# Mutating an antibody Fv against an anti-sigma factor antagonist

The site on this anti-sigma factor antagonist, from an Acidobacteriota bacterium, poses a mixed chemical problem. Across its helices and loops, arginines and a lysine lie among aliphatic side chains and a tyrosine, so a binder has to cover nonpolar surface right beside charges that are costly to remove from water.

Target sequence: MTPRPGAGRDFELTDIAVTEERDHDVLVLLPAGSLDSGNVHKFESIVMAHVNNGERRLIVDFSGLNFVSSAGLRVFIIAARALQARMGQIILCSMKNHVEDVFRVSGIYRVITIKESRAAALAALAALA

Starting antibody Fv: VH: QVQLVESGPGRVKPSQTLSLTCTVSGDSLSSENVSWNWIRQPAGKELEWIGRIDKDGKTLYNPSLKSRVTISVDRSKNEFSLTLNSVTAADTAVYFCGRGAGWSKLDYWGQGTLVTVSS VL: AIQMTQSPSTLSASVGDRVTITCRASQDLILGVAWYQQKPGKAPKLLIYDTSKLQSGVPTRFSGSGSGTEFTLTISSLQPDDFASYYCQQSEGPSTFGRGTKVEIK

Co-folded model of the target and the binder:
Amino acid sequence: MTPRPGAGRDFELTDIAVTEERDHDVLVLLPAGSLDSGNVHKFESIVMAHVNNGERRLIVDFSGLNFVSSAGLRVFIIAARALQARMGQIILCSMKNHVEDVFRVSGIYRVITIKESRAAALAALAALA
Amino acid sequence: QVQLVESGPGRVKPSQTLSLTCTVSGDSLSSENVSWNWIRQPAGKELEWIGRIDKDGKTLYNPSLKSRVTISVDRSKNEFSLTLNSVTAADTAVYFCGRGAGWSKLDYWGQGTLVTVSS
Amino acid sequence: AIQMTQSPSTLSASVGDRVTITCRASQDLILGVAWYQQKPGKAPKLLIYDTSKLQSGVPTRFSGSGSGTEFTLTISSLQPDDFASYYCQQSEGPSTFGRGTKVEIK
């Protein structure tokens, strides 16, 4: 795919594709691509719409994410706070090593459980009940 | 009921290695969503975070100390340890262990142990 | 590492006064800050976590606020037990403490 020509290429990096799946009462979100300052607001809107509509148990499956910037971390903190207030949970899973390192260095694992796979994340949600 | 207790020698000679152990009761080193921390405070001075270790054995260290510090766990004894190499008088301080949990908090601290570096 | 600039370094106050202590982070924080009280010869005691959440057993005269880079600890009506040193802490990456504020009588 050829890059788009013209001035302001930096202003065109905004979209993130999010697939949604359901396993009983658990909503699984599968963002794809990169999560950065240019698209974090879109992803935040998607996640928070679900939380505000009553979803209580969320998994975010990172298998399609190749990069997460520090700006991208805040959406997960906002969601975790909102779910905690509603007696819900969010678990993250399936991170590539370099993505997981960002979350570990930031200290987010003290707030949000991170698991190696979706199966492990589902088991952890069941244990938190 | 979580309790943390520091133990180790009170005096270390310059250029030698400082070693401390924190014994944890009322919680497990394998607990989800916690970190196990070392903090120090020279007399009359500010708190300085040394580093942490999580349930998976992953560590993070203060950059100013990273070349000299190691934190490790002994799960069979429910203890975690600090090793600081090549000490000088500047390493004289009260050393605390602490449990880091949730939203930016060290909710349980040991009582602290004074380590003096002198010949 | 993220620096925490705490002010004032010393604060003289009377029982009943409203006391405000400030910490400024060198960059925006997403995990908030914690506030600790420390008396001579003792370990620090957690007062506030996640910027504004009161730790269990801590009197309601203590409160925290802030976001981004600016955070405050407030004691609404200072009591004799509150003369101590106070520290803020951030825990995003390598953790850092503010240099402390000593709250003294008079």
């Amino acid at each position: 795919m050829t890059p788009r020509p013209g001035a302001g290429r930096d202003f065109e990096l905004t979209d993130i594709a999010v697939t949604e799946e359901r396993d009983h009462d658990v909503l699984v979100l599968l963002p794809a691509g990169s999560l950065d300052s240019g698209n974090v607001h879109k992803f935040e809107s998607i996640v928070m719409a679900h939380v505000n509509n009553g979803e209580r148990r969320l998994i975010v499956d990172f298998s399609g994410l190749n990069f997460v910037s520090s700006a991208g971390l805040r959406v997960f903190i906002i969601a975790a706070r909102a779910l905690q207030a509603r007696m819900g949970q969010i678990i993250l899973c399936s991170m590539k090593n370099h993505v997981e390192d960002v979350f570990r260095v930031s200290g987010i694992y003290r707030v949000i459980t991170i698991k190696e796979s979706r199966a492990a994340a589902l088991a952890a949600l069941a244990a938190l009940a | 009921q979580v309790q943390l207790v520091e133990s180790g020698p009170g005096r270390v000679k310059p250029s030698q290695t400082l070693s401390l152990t924190c014994t944890v009761s009322g919680d497990s080193l394998s607990s989800e969503n916690v970190s196990w921390n070392w903090i120090r405070q020279p007399a009359g001075k500010e708190l300085e975070w040394i580093g942490r270790i999580d349930k998976d054995g992953k560590t993070l260290y203060n950059p100013s100390l990273k070349s000299r510090v190691t934190i490790s766990v002994d799960r069979s004894k429910n203890e975690f340890s600090l090793t600081l190499n090549s000490v000088t008088a500047a390493d004289t301080a009260v050393y605390f262990c602490g449990r880091g949990a949730g939203w930016s908090k060290l909710d349980y601290w040991g009582q602290g142990t004074l380590v003096t570096v002198s010949s | 590492a993220i620096q925490m600039t705490q002010s004032p370094s010393t604060l003289s106050a009377s029982v009943g006064d409203r006391v405000t202590i400030t910490c400024r982070a060198s960059q925006d924080l997403i995990l908030g800050v914690a506030w600790y009280q420390q008396k001579p010869g003792k370990a620090p005691k957690l007062l506030i976590y996640d910027t504004s959440k009161l730790q269990s057993g801590v009197p309601t005269r203590f409160s925290g606020s802030g976001s981004g880079t600016e955070f405050t600890l407030t004691i609404s009506s200072l009591q004799p037990d509150d003369f101590a040193s106070y520290y803020c802490q951030q825990s995003e990456g390598p953790s850092t403490f503010g240099r402390g504020t000593k709250v003294e009588i008079k």

Every structure and outcome here is predicted by computation, and no binding is measured. Binder residues carry H: for the heavy chain or L: for the light chain, while target residues have no prefix. Numbering runs sequentially along each chain and follows no antibody scheme. Each mutant is built on, and compared with, the best design so far, called the reference.

## Mutant 1: H:G100L

H:G100L puts a leucine in CDR-H3, replacing a glycine that only grazes R110. The predicted grip of this mutant on the target loosens.

The model finds no reliable pose, so there are no new contacts to inspect. The loop may need glycine's small size or backbone freedom here. The starting design remains the reference.

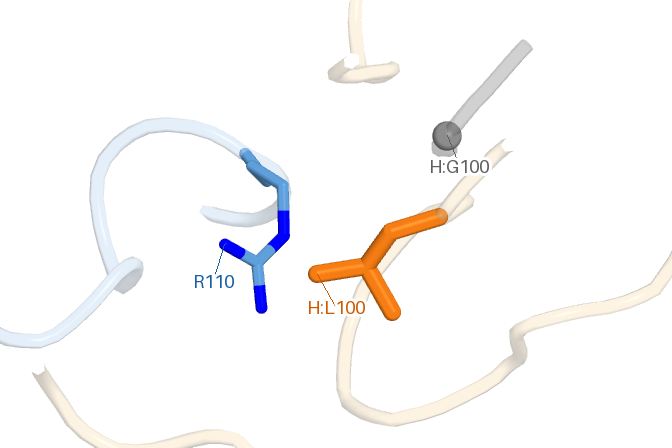
H:G100L beside R110, with the old side chain in gray, the new one in orange and target residues in blue. Throughout, dashed lines are the polar contacts of just the one model drawn; the text goes by what most predictions agree on, which may be fewer bonds.

## Mutant 2: L:E92H

L:E92H exchanges a CDR-L3 glutamate, in marginal contact with V105 and S106, for histidine. This binder is predicted to bind more weakly than the reference.

Its placement on the target is uncertain, and the glutamate's faint contacts do not explain the loss. One possibility is that its negative charge helps at a distance against this basic surface. The glutamate stays.

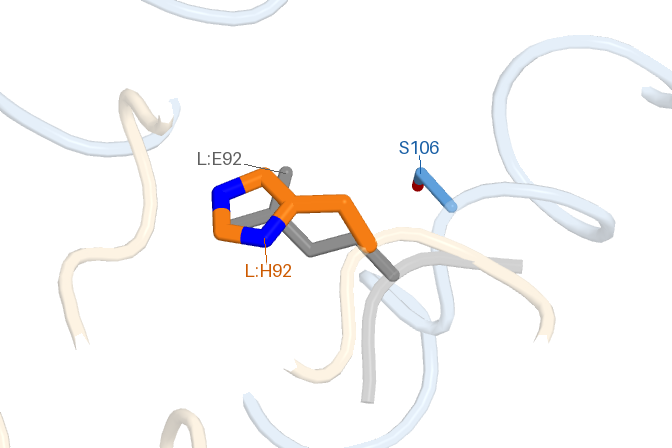
L:E92H with target residue S106.

## Mutant 3: H:V34M and H:W103I

H:V34M lengthens a CDR-H1 residue that brushes Y109. H:W103I replaces the CDR-H3 tryptophan that lies against I77, A80, R81 and V111 and hydrogen-bonds to Q84. For predicted binding, the pair is detrimental.

No dependable complex emerges. Isoleucine offers neither the indole's broad face nor its hydrogen-bond donor, which is a plausible cause, although the methionine may contribute. Neither mutation is kept.

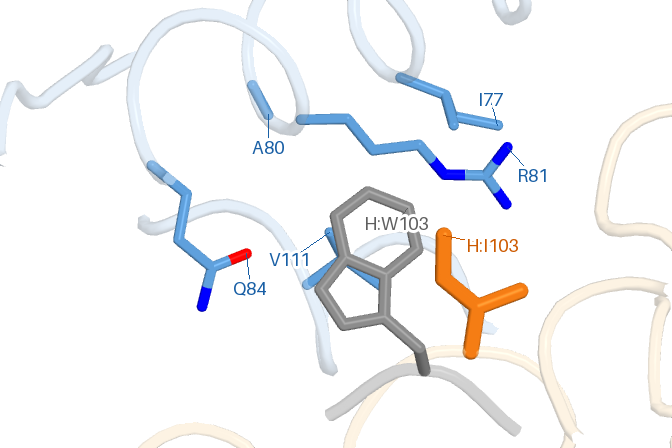
H:W103I among target residues I77, A80, R81, Q84 and V111.

## Mutant 4: H:W103D and L:L31V

H:W103D turns the same tryptophan into aspartate, and L:L31V shortens a CDR-L1 leucine that rests on I77 and G107. Carrying both, the binder forms a modelled interaction that is weaker than that of the reference.

The new residues cannot be placed with confidence. Even with R81 nearby, a small carboxylate probably makes a poor cover for I77 and V111, but its effect cannot be separated from the valine's. The reference is unchanged.

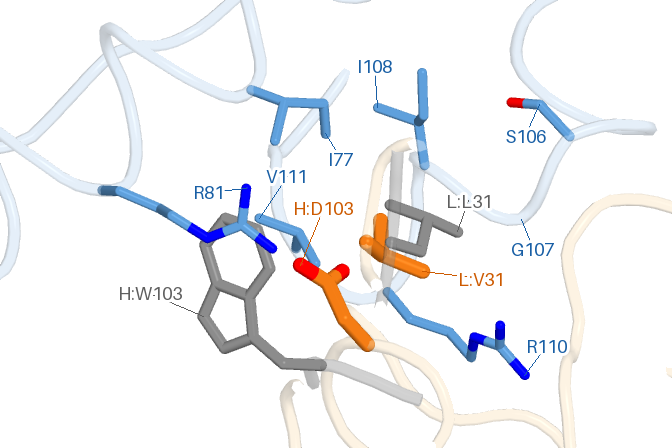
H:W103D and L:L31V laid onto the reference pose, with target residues including I77, R81, G107 and V111.

## Mutant 5: H:S35F and L:G93S

H:S35F places an aromatic ring where a CDR-H1 serine sits against Y109. L:G93S adds a side chain to a CDR-L3 glycine whose backbone hydrogen-bonds to that of V105. With both present, the binder's hold is expected to loosen.

The prediction settles on no clear pose. Phenylalanine may crowd Y109, or serine may disturb the backbone geometry that reaches V105. Both mutations are dropped.

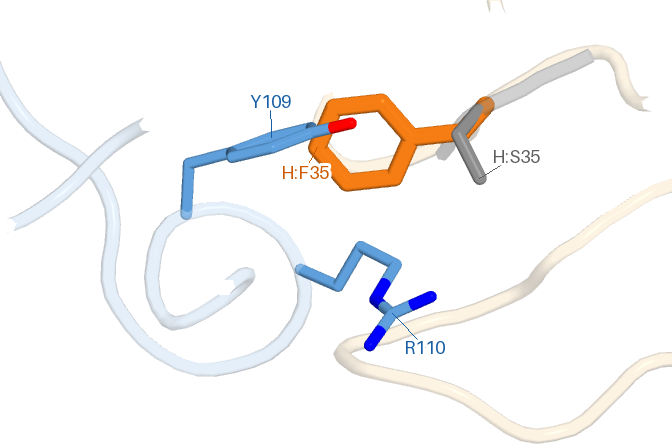
H:S35F laid onto the reference pose, with Y109 and R110.

## Mutant 6: H:V34L

H:V34L, made alone, enlarges the valine that lightly touches Y109. With leucine installed, the design is a poorer binder in the prediction.

The bound arrangement is again unresolved. Because the valine hardly meets the target, the cause may be indirect, with extra bulk displacing its CDR-H1 neighbours H:N33 and H:S35. The valine is retained.

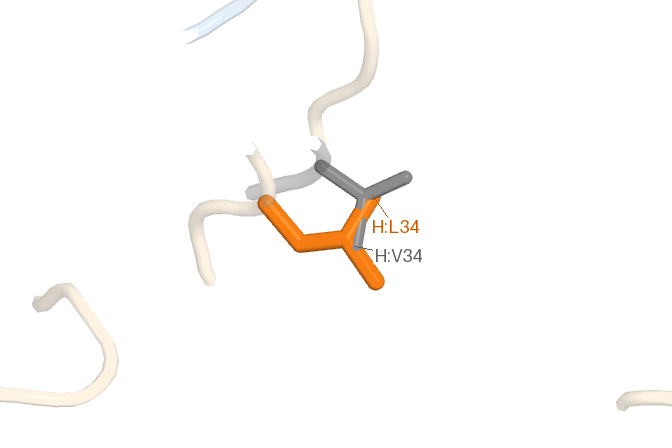
H:V34L, with no target residue near enough to be drawn.

## Mutant 7: H:K105L

H:K105L substitutes leucine for a CDR-H3 lysine that has no persistent contact with the target. The computed grip tightens by a large margin.

The leucine itself only skims R110, but contacts shift around it. H:S35 now lies against R110 and H:G102 gains a backbone hydrogen bond to it, while the L:S91 backbone bond to R110 and the H:W103 contact with A80 disappear. Removing a positive charge near this arginine plausibly relieves repulsion, and leucine may also help to seat the loop. This mutant becomes the reference.

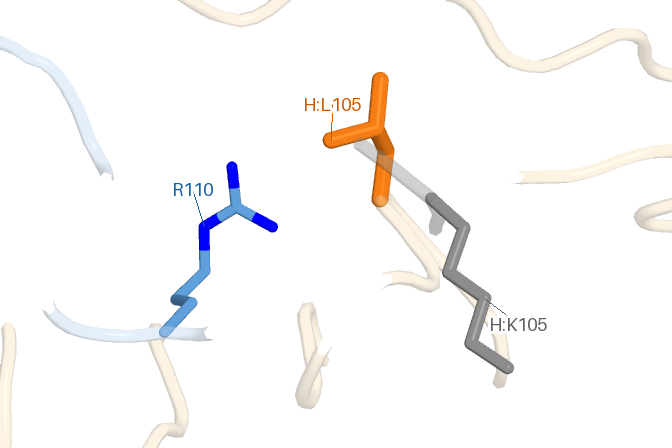
H:K105L with target residue R110.

## Mutant 8: H:N33L and H:L105S

H:N33L replaces a CDR-H1 asparagine that hydrogen-bonds to T113 and the Y109 backbone while resting on R110. H:L105S swaps the new leucine at the edge of R110 for serine. This binder is predicted to bind far more weakly than the reference.

H:L33 contacts R110, V111, I112 and T113 but cannot make the amide's hydrogen bonds. H:S105 still grazes R110, and H:G102 loses a backbone bond to it. The added nonpolar contact seems not to repay the lost polar bonds, though either mutation could carry the penalty. Neither goes forward.

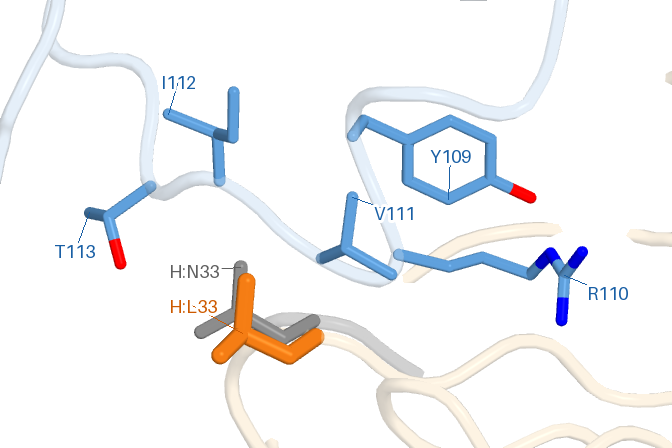
H:N33L alongside Y109, R110, V111, I112 and T113.

## Mutant 9: H:S35A and H:D54K

H:S35A removes the hydroxyl from the serine lying against R110. H:D54K reverses the charge of a CDR-H2 aspartate that forms a salt bridge with R104 and touches Y109. For modelled binding, the combination is strongly detrimental.

There is no trustworthy pose to examine. A lysine facing R104 would turn attraction into repulsion, which seems the likelier cause, but the alanine is not tested separately. The reference stands.

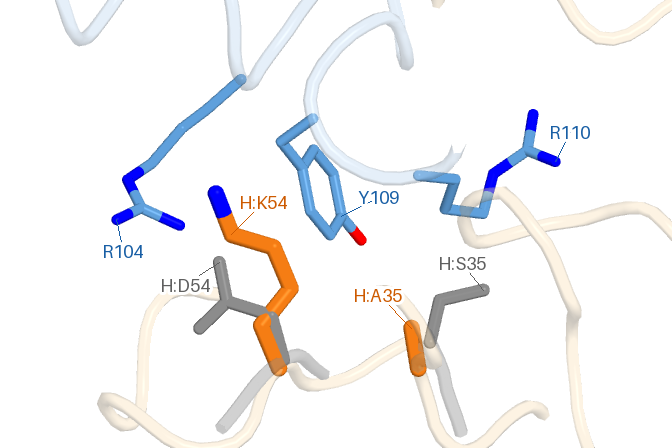
H:D54K and H:S35A laid onto the reference pose, with R104, Y109 and R110.

## Mutant 10: H:S35D and H:S104E

H:S35D and H:S104E make two serines acidic. The first lies against R110, and the second, in CDR-H3, only brushes it. Carrying both, the binder forms a predicted interaction that is stronger than that of the reference.

H:D35 makes a salt bridge with R110 and a hydrogen bond to Y109, fitting closely against both, whereas H:E104 has no lasting target contact. L:S91 gains hydrogen bonds to R110, including through the backbone, and H:G102 loses its backbone bond. R110 also ends up near the positive H:R52, a repulsion that the aspartate may offset. The contacts point to H:D35, but the glutamate could help through overall charge. Both join H:K105L in the new reference.

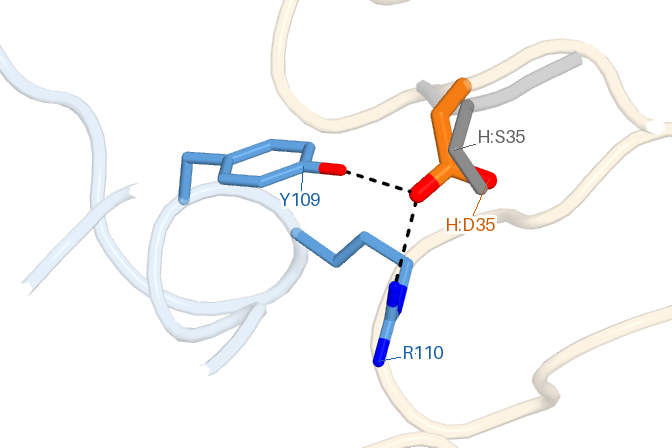
H:S35D with target residues Y109 and R110.

## Mutant 11: L:D50E

L:D50E adds a methylene to the CDR-L2 aspartate that pairs with R81. With glutamate present, the binder's hold is expected to slacken.

The salt bridge to R81 survives, and elsewhere H:K58 comes close to the like-charged R104. The longer, more flexible acid may keep its partner at the price of a less favorable fit. The aspartate is kept.

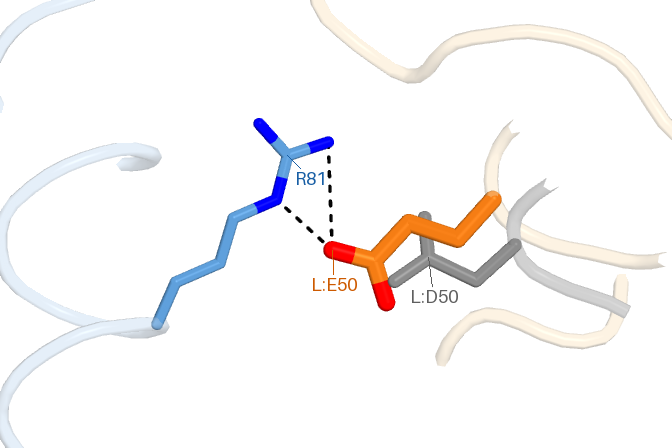
L:D50E with target residue R81.

## Mutant 12: L:D50W

L:D50W replaces that same partner of R81 with a large neutral ring. With tryptophan installed, the design is computed to be an inferior binder.

The indole lies against R81, and the salt bridge is gone. Together with the glutamate result, this suggests that both charge and short reach matter here. The reference does not change.

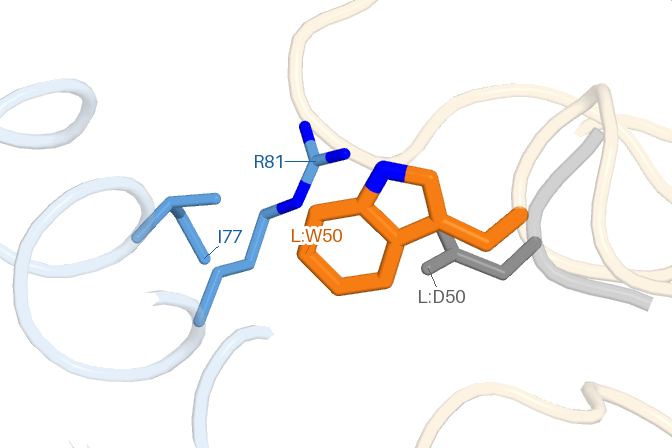
L:D50W with target residues I77 and R81.

## Mutant 13: H:V34A

H:V34A trims the valine at the fringe of Y109. The predicted grip neither tightens nor loosens appreciably.

Alanine touches Y109 just as faintly, and H:E32 picks up a contact with T113. The position appears to tolerate a smaller residue more readily than a larger one, although the larger ones were tried on the starting design. With no clear gain, the reference keeps its valine.

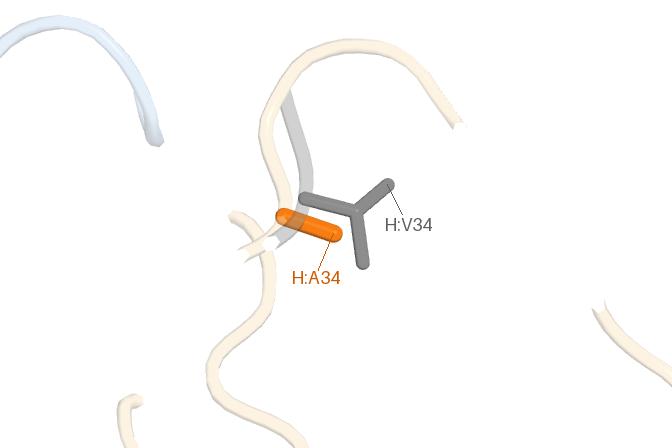
H:V34A, with no target residue close enough to appear.

## Mutant 14: H:G102S and L:L31V

H:G102S alters a CDR-H3 glycine that now only grazes R110 and V111, and L:L31V shortens the leucine resting on I77. This binder is predicted to bind more weakly than the reference.

H:S102 forms a backbone-to-backbone hydrogen bond with R110, while L:V31 stays against I77 and adds a backbone hydrogen bond to R81. These contacts do not account for the decline. Loop strain is possible, but neither mutation is isolated, and both are discarded.

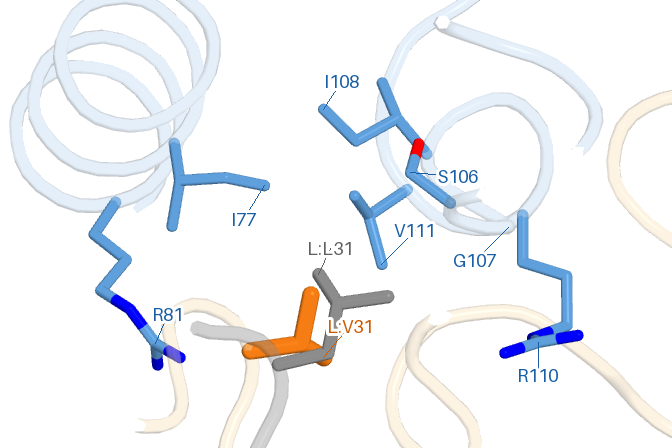
L:L31V with target residues including I77, R81, G107 and R110.

## The final design

The best design overall is mutant 10, which carries H:S35D, H:S104E and H:K105L. Its modelled interface is confident, and it is predicted to bind far better than the start.

Final sequence: VH: QVQLVESGPGRVKPSQTLSLTCTVSGDSLSSENVDWNWIRQPAGKELEWIGRIDKDGKTLYNPSLKSRVTISVDRSKNEFSLTLNSVTAADTAVYFCGRGAGWELLDYWGQGTLVTVSS VL: AIQMTQSPSTLSASVGDRVTITCRASQDLILGVAWYQQKPGKAPKLLIYDTSKLQSGVPTRFSGSGSGTEFTLTISSLQPDDFASYYCQQSEGPSTFGRGTKVEIK

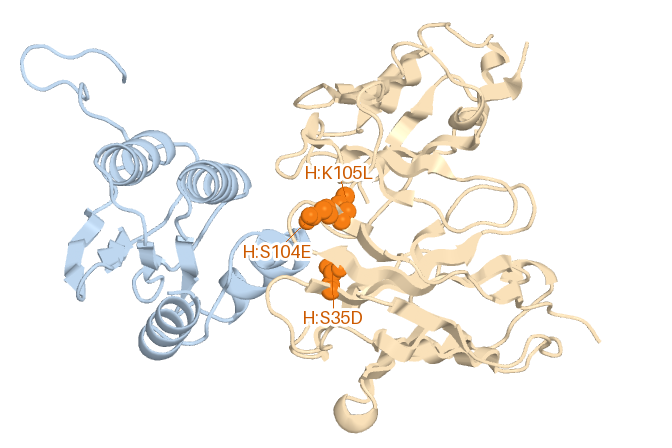
The whole final complex, with the target in pale blue, the binder in pale orange and the side chains that differ from the start as orange spheres.

## What this target wants from a binder

The predictions favor acids placed against the target's basic residues: H:D35 at R110, H:D54 and H:D56 at R104, H:E32 at K115 and L:D50 at R81. Reach seems to matter as well as sign, since L:D50 outperforms glutamate. Near R110, leucine is much preferred to lysine at H:105, the only gain traced to a single mutation.

On the nonpolar surface, the favored design lays H:W103 across I77, R81 and V111 with a hydrogen bond to Q84, while L:I30 and L:L31 also cover I77. Polar anchors complete the fit, with H:N33 bonding to T113 and the Y109 backbone, H:R52 to Y109 and the V105 backbone, L:S91 to R110, and L:G93 to the V105 backbone.

The predictions disfavor leucine at H:34 or H:100, histidine at L:92 and tryptophan at L:50. With less certainty, because the evidence comes from paired mutations, they also argue against a positive charge at H:54, a bulky ring at H:35, a nonpolar residue at H:33, smaller replacements for H:W103 or L:L31, and side chains added to H:G102 or L:G93.